An antibody Fv against an actinomycete nuclear transport factor 2 family protein

The starting design was an antibody Fv that sat across a helix and the neighbouring strands of a nuclear transport factor 2 family protein from Actinomycetes. All structures and binding outcomes here were predicted computationally, and none was measured in an assay.

Target: MSDNVVSRFFELGAKEDLDGAWECFADDGVWILPEGDGPGTTLNKQEIREHIEKMNELSHQITAQGLEGVFEKPVFLTGGEQAVVEWSLRKIGGDVIERGIDLFTLRDGKILVKDVFRKA

Starting design: VH: QVQLQQSGPEDVKPGASVKISCKASGYSFTDDNYFWNWVKQSPGKGLEWLAHILLTGLEVYNPSLKSRATLTVDKSSSTVYLELRSLTSEDSSVYYCARGYYSEDGFGLDYWGQGTTVTVSS VL: DIVMTQTPSSLPVSLGDQASISCRSSQSLLGLYFRFFFEWYLQKPGQSPKLLIYKISNRASGVPDRFSGSGSGTDFTLKISRVEAEDLGIYYCFQSLILPATFGAGTKLELK

Computed backbone of the complex, before any changes:
């Protein structure tokens, strides 16, 4: 299991340990969606648990269509309190369909903010 | 120019099987960026997605087919096939093949065949 | 299965009118990482369907700018700013992210 919480979050999600992935968030942590005006729709810790379930179900649906989500190794910014993860939706073994980044803000080894940006 | 040419109309009896072909021209079946779809259009009703197949062999079927359908690909002839078995009058429809494409250049079912009419009559 | 509900089922117009067609999904997919694979198709009389709009709002190649798509969550709209004779036919919305992929029942755009 990775030493950093960002990699651990994606590793736990990939193993379908959804409670483990959820516990990577601080109790006041938020997940900001790439949709909506301004900063986007913001999910609180309780809403995040349901969203992780939906993302896991989506993962199965896109795999059934020959697609995969790819999340790259996190790149930490100066000070170590933020990390960037590049991601893409692609055909398995093929072209990229969509891409973006997740910007993580960390506190005390937990995810405080997961801010998702999708390239237009 | 990409063109999808489907096989001609079918008149069959209940309980029979049909195999509809869709031949692509204007590009090579070695390009795995595409997936191949079949869509049904019944008289007076809209469109129903039936199935798709990737050139890698991954097949996905609408549960409404109740395991009565099989998709196959012949890469050497650039042809996709839909076999429908145990036909009933509810299967009387026009069947379209359509090319699916996911890329920065476009999404969705970008080329459609001319349709194949299947008539199931007792 | 996701049910796509189109309204109206028939939309009589005069040439030059603005037209608006609604499509509603039976489930919200709001907040998914990836864009909802949502398209609009036009089937002109005697022809196969043709792709008009993909990814909710992007015009397919060769589609005039009088067509625009919008929406999110459960509510999606196709607008035609000035209807021309070549726009007549049946419009279908389509989602393909959650299997089985599903079409709306269609909206017939026709002359009064």
């Amino acid at each position: 299991m990775s030493d950093n919480v960002v990699s651990r979050f994606f590793e736990l999600g990939a193993k379908e340990d959804l409670d483990g992935a959820w516990e990577c968030f601080a109790d006041d942590g938020v997940w900001i969606l790439p949709e909506g005006d301004g900063p986007g729709t913001t999910l609180n810790k309780q809403e995040i648990r349901e969203h992780i379930e939906k993302m896991n179900e989506l993962s199965h649906q896109i795999t059934a269509q020959g697609l995969e989500g790819v999340f790259e190794k996190p790149v930490f910014l100066t000070g170590g309190e933020q990390a960037v993860v590049e991601w893409s939706l692609r055909k398995i073994g093929g072209d990229v369909i969509e891409r973006g980044i997740d910007l993580f803000t960390l506190r005390d080894g937990k995810i405080l903010v997961k801010d998702v940006f999708r390239k237009a | 120019q990409v063109q999808l040419q489907q096989s001609g109309p079918e008149d069959v009896k209940p309980g029979a099987s049909v195999k509809i072909s869709c031949k692509a021209s204007g590009y090579s079946f070695t390009d795995d960026n595409y997936f191949w779809n079949w869509v049904k259009q019944s008289p007076g009703k809209g469109l129903e997605w039936l199935a798709h197949i990737l050139l890698t062999g991954l097949e996905v079927y609408n549960p409404s087919l109740k395991s009565r359908a099989t998709l196959t690909v012949d890469k050497s002839s650039s042809t996709v096939y839909l076999e429908l078995r145990s036909l009933t009058s509810e299967d009387s429809s026009v069947y379209y093949c359509a090319r699916g494409y996911y890329s920065e250049d476009g999404f969705g079912l970008d080329y459609w065949g001319q349709g194949t009419t299947v008539t199931v009559s007792s | 299965d996701i049910v796509m509900t189109q309204t109206p089922s028939s939309l009589p117009v005069s040439l030059g009118d603005q037209a608006s067609i609604s499509c509603r999904s039976s489930q919200s997919l709001l907040g998914l990482y990836f864009r909802f694979f949502f398209e609009w198709y036009l089937q002109k009389p005697g022809q196969s369907p043709k792709l008009l709009i993909y990814k909710i709002s992007n015009r397919a190649s060769g589609v005039p700018d009088r067509f625009s798509g919008s929406g999110s969550g459960t509510d999606f709209t196709l607008k035609i700013s000035r209807v021309e004779a070549e726009d007549l036919g049946i419009y279908y919305c389509f989602q393909s992210l959650i299997l089985p992929a599903t079409f709306g029942a269609g909206t017939k755009l026709e002359l009064k």

Binder residues are marked HC (heavy chain) or LC (light chain) and numbered sequentially along each chain; unmarked residues are the target's. CDR-L3 hydrogen-bonded to Gln61 and Gln65 at the end of the helix, with CDR-H2 alongside. HC Tyr102 and LC Phe37 shared Leu67, CDR-L1 reached Trp87, Glu98 and Arg118, and CDR-H1 met Lys91 and Asp95. Each design was compared with the incumbent, the best so far.

The first design, HC N33G, removed a CDR-H1 hydrogen bond to Asp95. With glycine swapped in, predicted binding ended up much like the incumbent's, and the starting design stayed. Glycine made no lasting contact, while HC Tyr102 picked up Gln65. The exposed hydrogen bond was probably worth little.

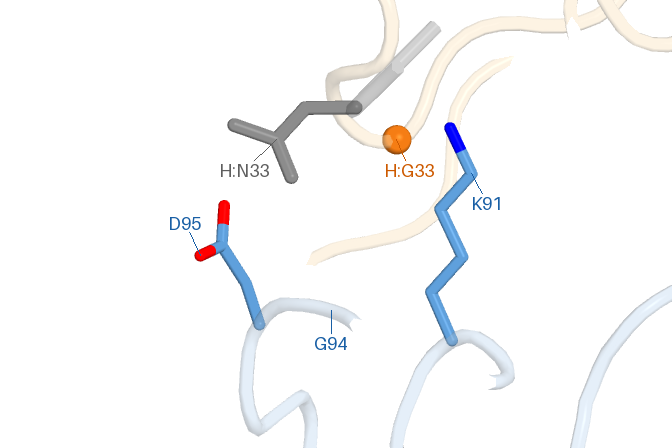
HC N33G near Lys91, Gly94 and Asp95, with the old side chain gray, the new one orange and target residues blue. Here and below, any dashes link polar atoms that lie close in one sampled model; the text goes by what most predictions agree on, which may be fewer bonds.

Next came HC S103L with LC Y33L. The CDR-H3 serine had grazed Val96, and the CDR-L1 tyrosine had rested on Trp87. Against the target, this variant was predicted to perform worse than the incumbent. It could not be placed reliably, so neither leucine could be singled out.

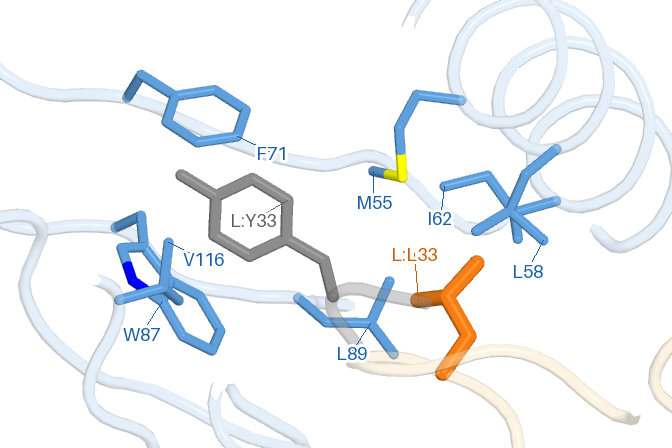
LC Y33L, overlaid on the earlier pose, near Met55, Trp87 and Val116.

LC L99Q changed a CDR-L3 leucine that lay against Gln65 and made a backbone hydrogen bond to Gln61. With it applied, predicted binding fell sharply. No convincing pose remained. Glutamine keeps the same backbone groups, so the likely loss was the nonpolar side chain that seated the loop on the helix.

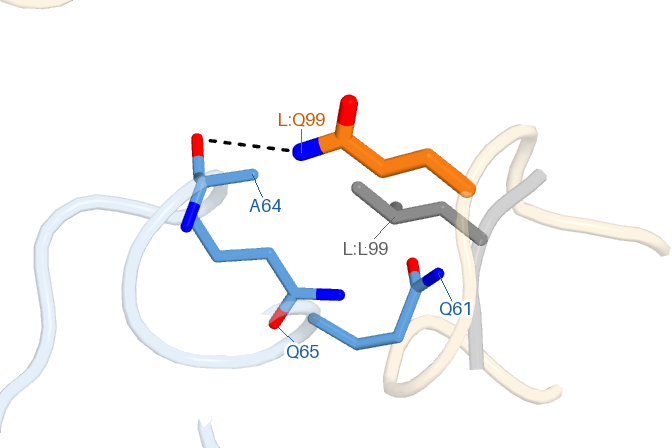
LC L99Q near Gln61, Ala64 and Gln65.

HC Y102D was paired with LC L97Y. The tyrosine had covered Leu67 and Ile97; the leucine had touched Leu58 and made a backbone hydrogen bond to Gln65. The takeaway was a severe deterioration in predicted binding. The pose became uncertain. A charge on a hydrophobic patch or a bulky ring against the helix could each have been responsible.

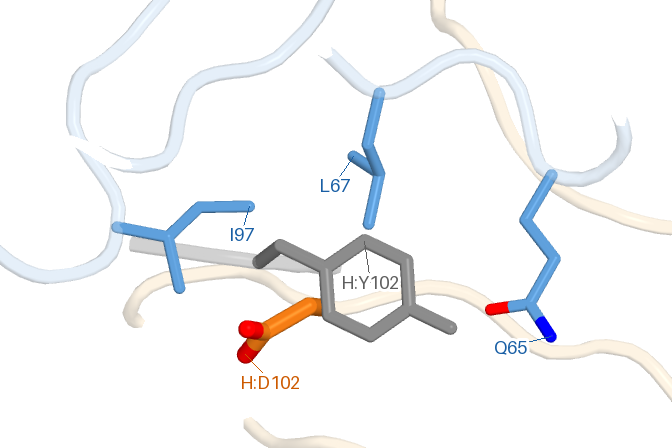
HC Y102D near Gln65, Leu67 and Ile97.

HC E59T altered a CDR-H2 residue with no persistent target contact. With it in place, the target was engaged about as well as by the incumbent in the prediction. Threonine also stayed clear, which may explain the indifference. LC Leu32 gained Met55 and HC Leu58 lost Gln65, and the mutation was not kept.

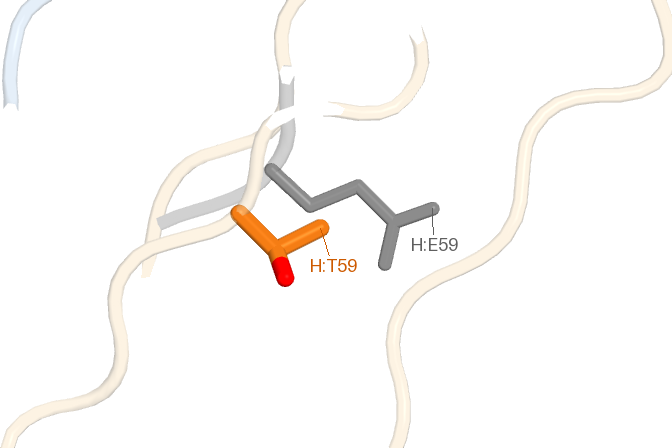
HC E59T, with no target residue close enough to draw.

HC Y102D then returned with LC L30I, changing the ring on Leu67 and Ile97 and a CDR-L1 leucine that brushed Glu35. In this variant, predicted recognition was poorer than in the incumbent. Again there was no dependable pose. The aspartate, common to both pairs and costly to bury, was the natural suspect, though it was never tested alone.

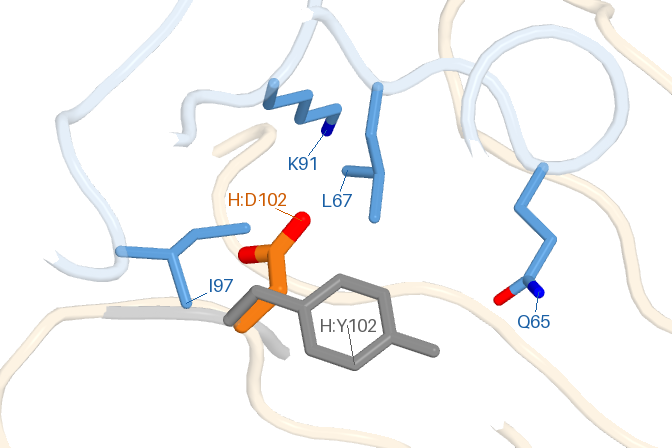
HC Y102D near Gln65, Leu67, Lys91 and Ile97.

HC H52S shortened a CDR-H2 residue that leaned on Gln65. Swapping in serine left predicted binding about level, and the incumbent stayed. Serine did not reach the target, and HC Leu58, HC Tyr102 and LC Leu99 each lost a contact. HC Leu54 moved onto Gln65, perhaps compensating.

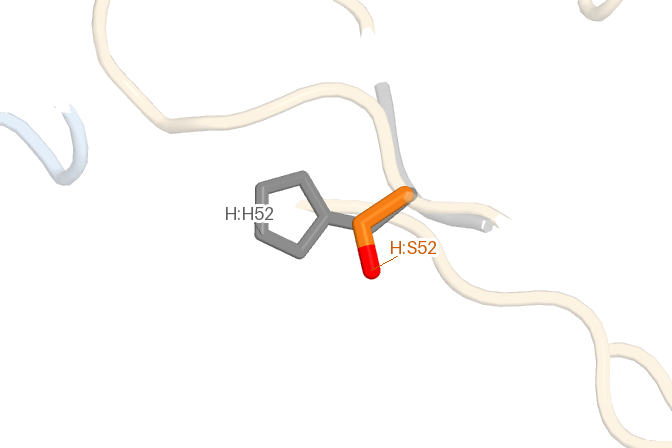
HC H52S, with the old binder overlaid on the new pose and no target residue close enough to draw.

HC L58N and LC Y33V together replaced side chains resting on Gln65 and Trp87, respectively. The variant performed worse than the incumbent in the model. Its placement was unreliable. Both mutations reduced nonpolar surface, but their effects could not be separated.

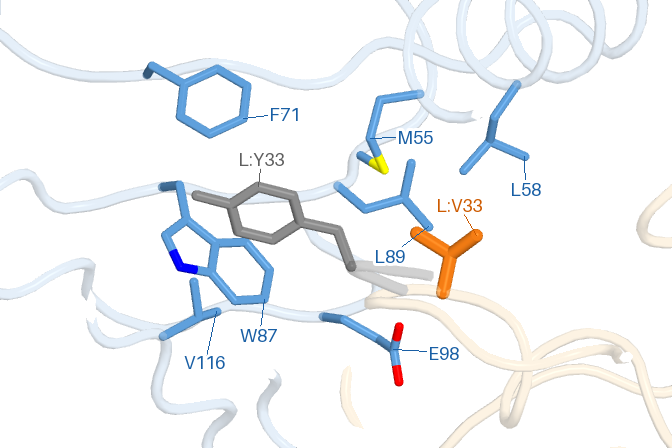
LC Y33V, overlaid on the earlier pose, near Met55, Trp87 and Leu89.

HC L58I revisited the leucine on Gln65 by itself. Predicted binding stayed flat, so the incumbent was retained. Isoleucine settled against Ala64 instead, suggesting that either aliphatic shape suited this edge of the helix.

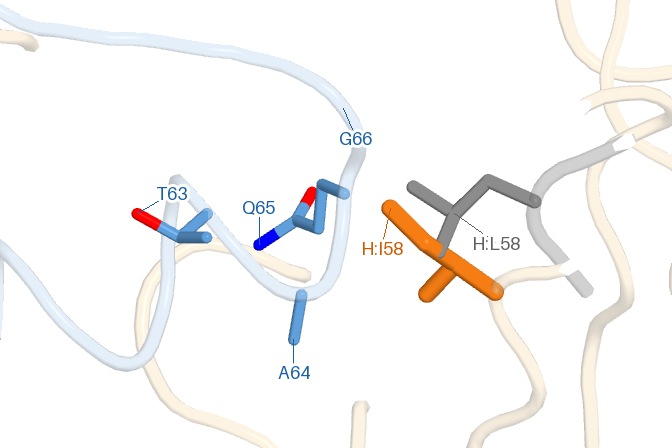
HC L58I near Thr63, Ala64, Gln65 and Gly66.

LC F34I replaced a CDR-L1 ring that only skimmed Arg118. Here predicted binding held steady, and the mutation was dropped. Isoleucine found no stable partner; LC Tyr33 left Trp87 while LC Leu32 gained Met55, possibly an even trade.

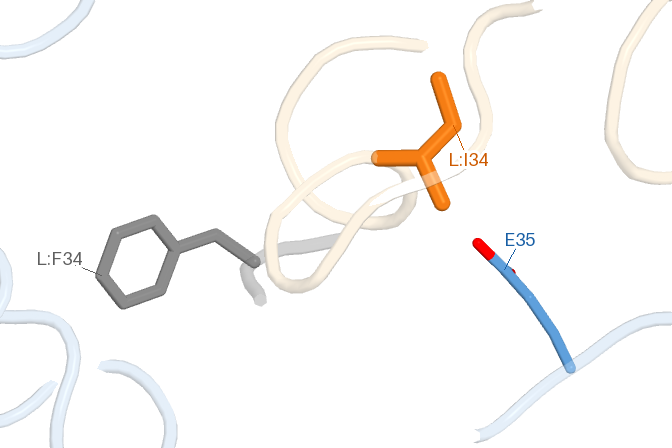
LC F34I near Glu35, with the old binder overlaid on the new pose.

LC F36A trimmed another CDR-L1 ring, one with no regular target contact. With alanine in place, the target was predicted to be engaged better, and this design became the incumbent. LC Ala36 made a backbone hydrogen bond to Glu98. HC Glu104 gained a main-chain hydrogen bond with Val96 and a salt bridge to Arg99, and LC Tyr33 reached Pro34. Removing idle bulk probably let both loops settle against the strand.

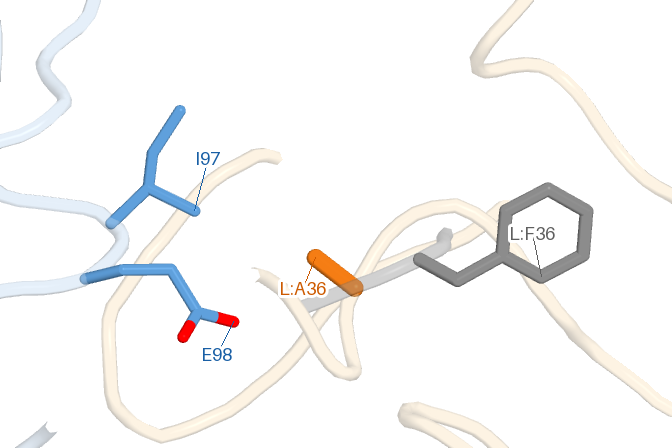
LC F36A near Ile97 and Glu98, with the old binder overlaid on the new pose.

On that background, HC Y102F removed the hydroxyl from the ring covering Leu67 and Ile97. Predicted recognition was about equal to the incumbent's, and tyrosine stayed. Phenylalanine kept both contacts, and HC Asp32 gained packing with Lys91. The ring, rather than its hydroxyl, appeared to be what counted.

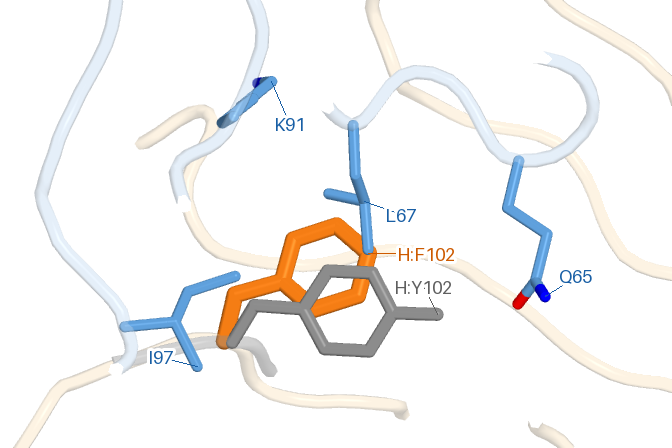
HC Y102F near Gln65, Leu67, Lys91 and Ile97.

LC F37A cut back the CDR-L1 ring that now lay on Leu67 and Leu89. The binder ended up far weaker in the prediction. Alanine reached neither leucine, HC Asn33 lost Asp95, and HC Glu104 lost its hydrogen bond to Val96. New contacts from LC Leu30 to Glu35 and LC Tyr33 to Phe71 did not compensate. This ring seemed to anchor the pose.

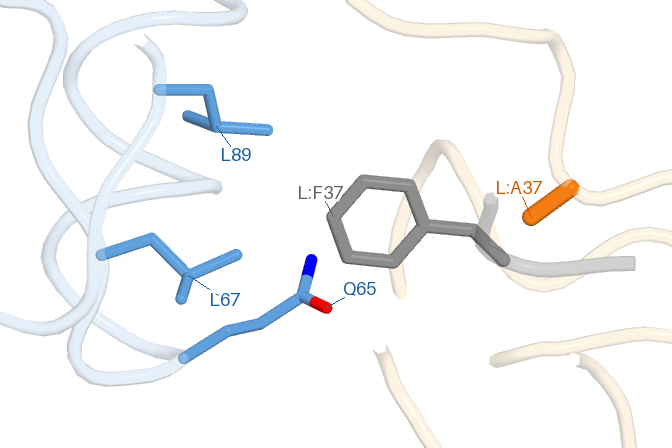
LC F37A near Gln65, Leu67 and Leu89.

HC S103G with LC F37L changed that same ring and the serine lightly touching Val96 and Ile97. The pair was predicted to perform worse than the incumbent. Leucine made no steady contact, and glycine merely grazed Asp95. HC Glu104 lost its bonds to Val96 and Arg99, although LC Arg35 gained a salt bridge to Glu98. Leucine may have been too small for the patch, but glycine could also have loosened CDR-H3.

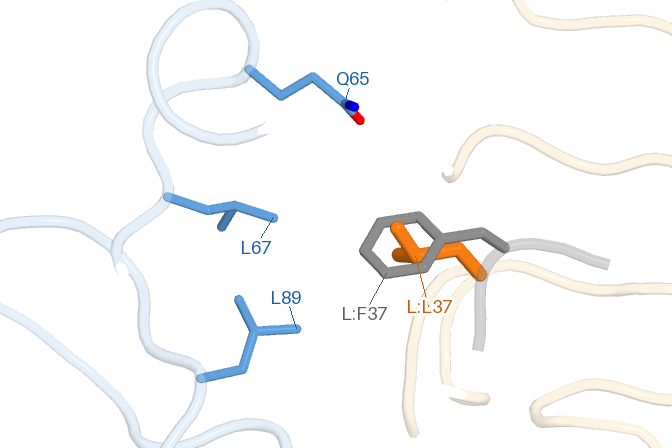
LC F37L near Gln65, Leu67 and Leu89.

HC Y101R was combined with LC Y33N. The CDR-H3 tyrosine had no steady partner. The LC tyrosine, in the incumbent's pose, hydrogen-bonded to Trp31 and His51, touched Leu33, Pro34, Met55 and Val116, and made a backbone hydrogen bond to Arg118. With both applied, predicted binding rose greatly, making this the new incumbent. HC Arg101 formed a salt bridge with Asp95, while LC Asn33 retained Pro34, Val116 and the bond to Arg118. HC Tyr102 gained Lys91, HC Phe107 gained Leu67 and LC Leu32 gained Met55, though LC Leu32 lost its bond to Arg118 and LC Phe34 left Leu58. Charge pairing and a less crowded CDR-L1 were both plausible causes; neither was isolated.

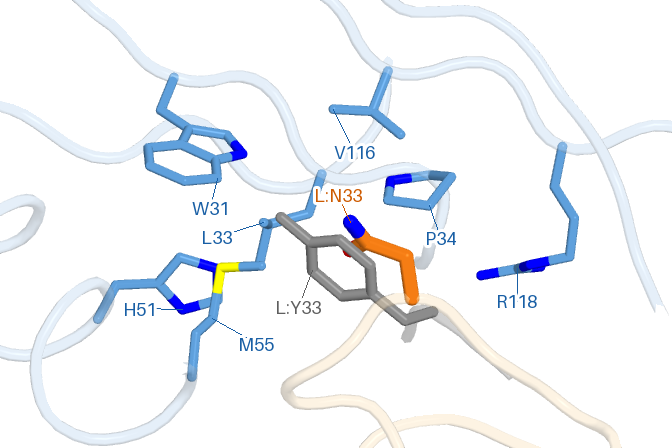
LC Y33N near Trp31, Pro34, His51, Met55, Val116 and Arg118.

HC S103D with LC F37L followed. The serine still brushed Val96 and Ile97, and the phenylalanine now contacted Ile62, Leu67 and Leu89. Predicted binding deteriorated badly. No trustworthy pose emerged. The result fitted the earlier losses on replacing that ring, although an aspartate near the acidic Asp95 and Glu98 may have contributed.

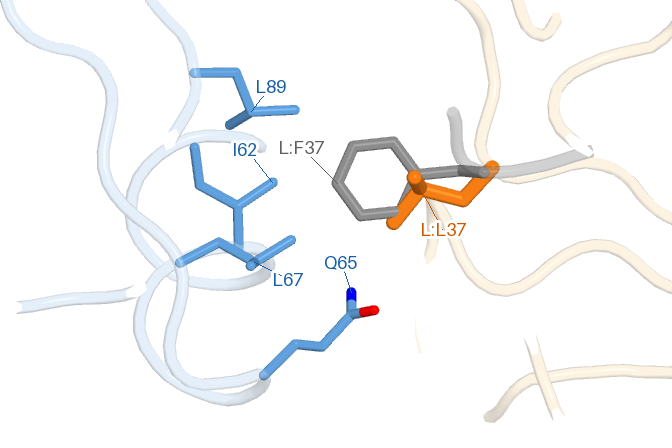
LC F37L near Ile62, Gln65, Leu67 and Leu89.

The best design overall carried LC F36A, HC Y101R and LC Y33N. It had a confidently modelled interface and was predicted to bind far better than the start.

Final design: VH: QVQLQQSGPEDVKPGASVKISCKASGYSFTDDNYFWNWVKQSPGKGLEWLAHILLTGLEVYNPSLKSRATLTVDKSSSTVYLELRSLTSEDSSVYYCARGRYSEDGFGLDYWGQGTTVTVSS VL: DIVMTQTPSSLPVSLGDQASISCRSSQSLLGLNFRAFFEWYLQKPGQSPKLLIYKISNRASGVPDRFSGSGSGTDFTLKISRVEAEDLGIYYCFQSLILPATFGAGTKLELK

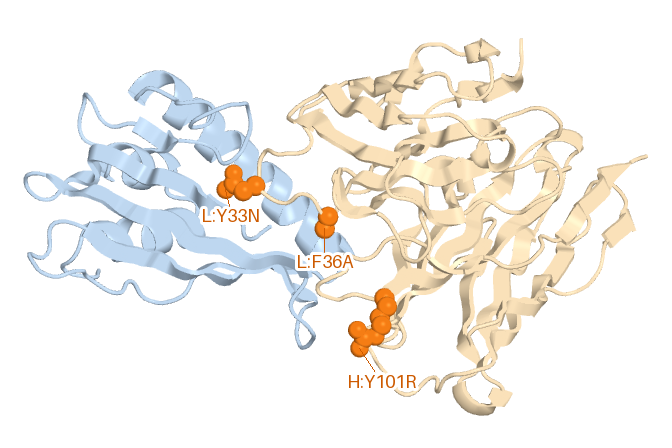
The whole final complex, with the target pale blue, the binder pale orange and side chains differing from the start as orange spheres.

The predictions favored aromatic cover for the target's hydrophobic patch: LC Phe37 on Ile62, Leu67 and Leu89, and tyrosine or phenylalanine at HC 102 on Leu67 and Ile97. Along the helix they favored leucine at LC 99, with CDR-L3 backbone hydrogen bonds to Gln61 and Gln65. Beside Glu98 they preferred a small residue at LC 36, with HC Glu104 reaching Val96 and Arg99. Arginine at HC 101, facing Asp95, and asparagine at LC 33 were favored as a pair. HC 33, 52 and 59 and LC 34 tolerated the substitutions tried. The changes to avoid were shrinking LC Phe37, putting polar glutamine at LC 99 and, on evidence from paired mutations only, placing aspartate at HC 102 or 103.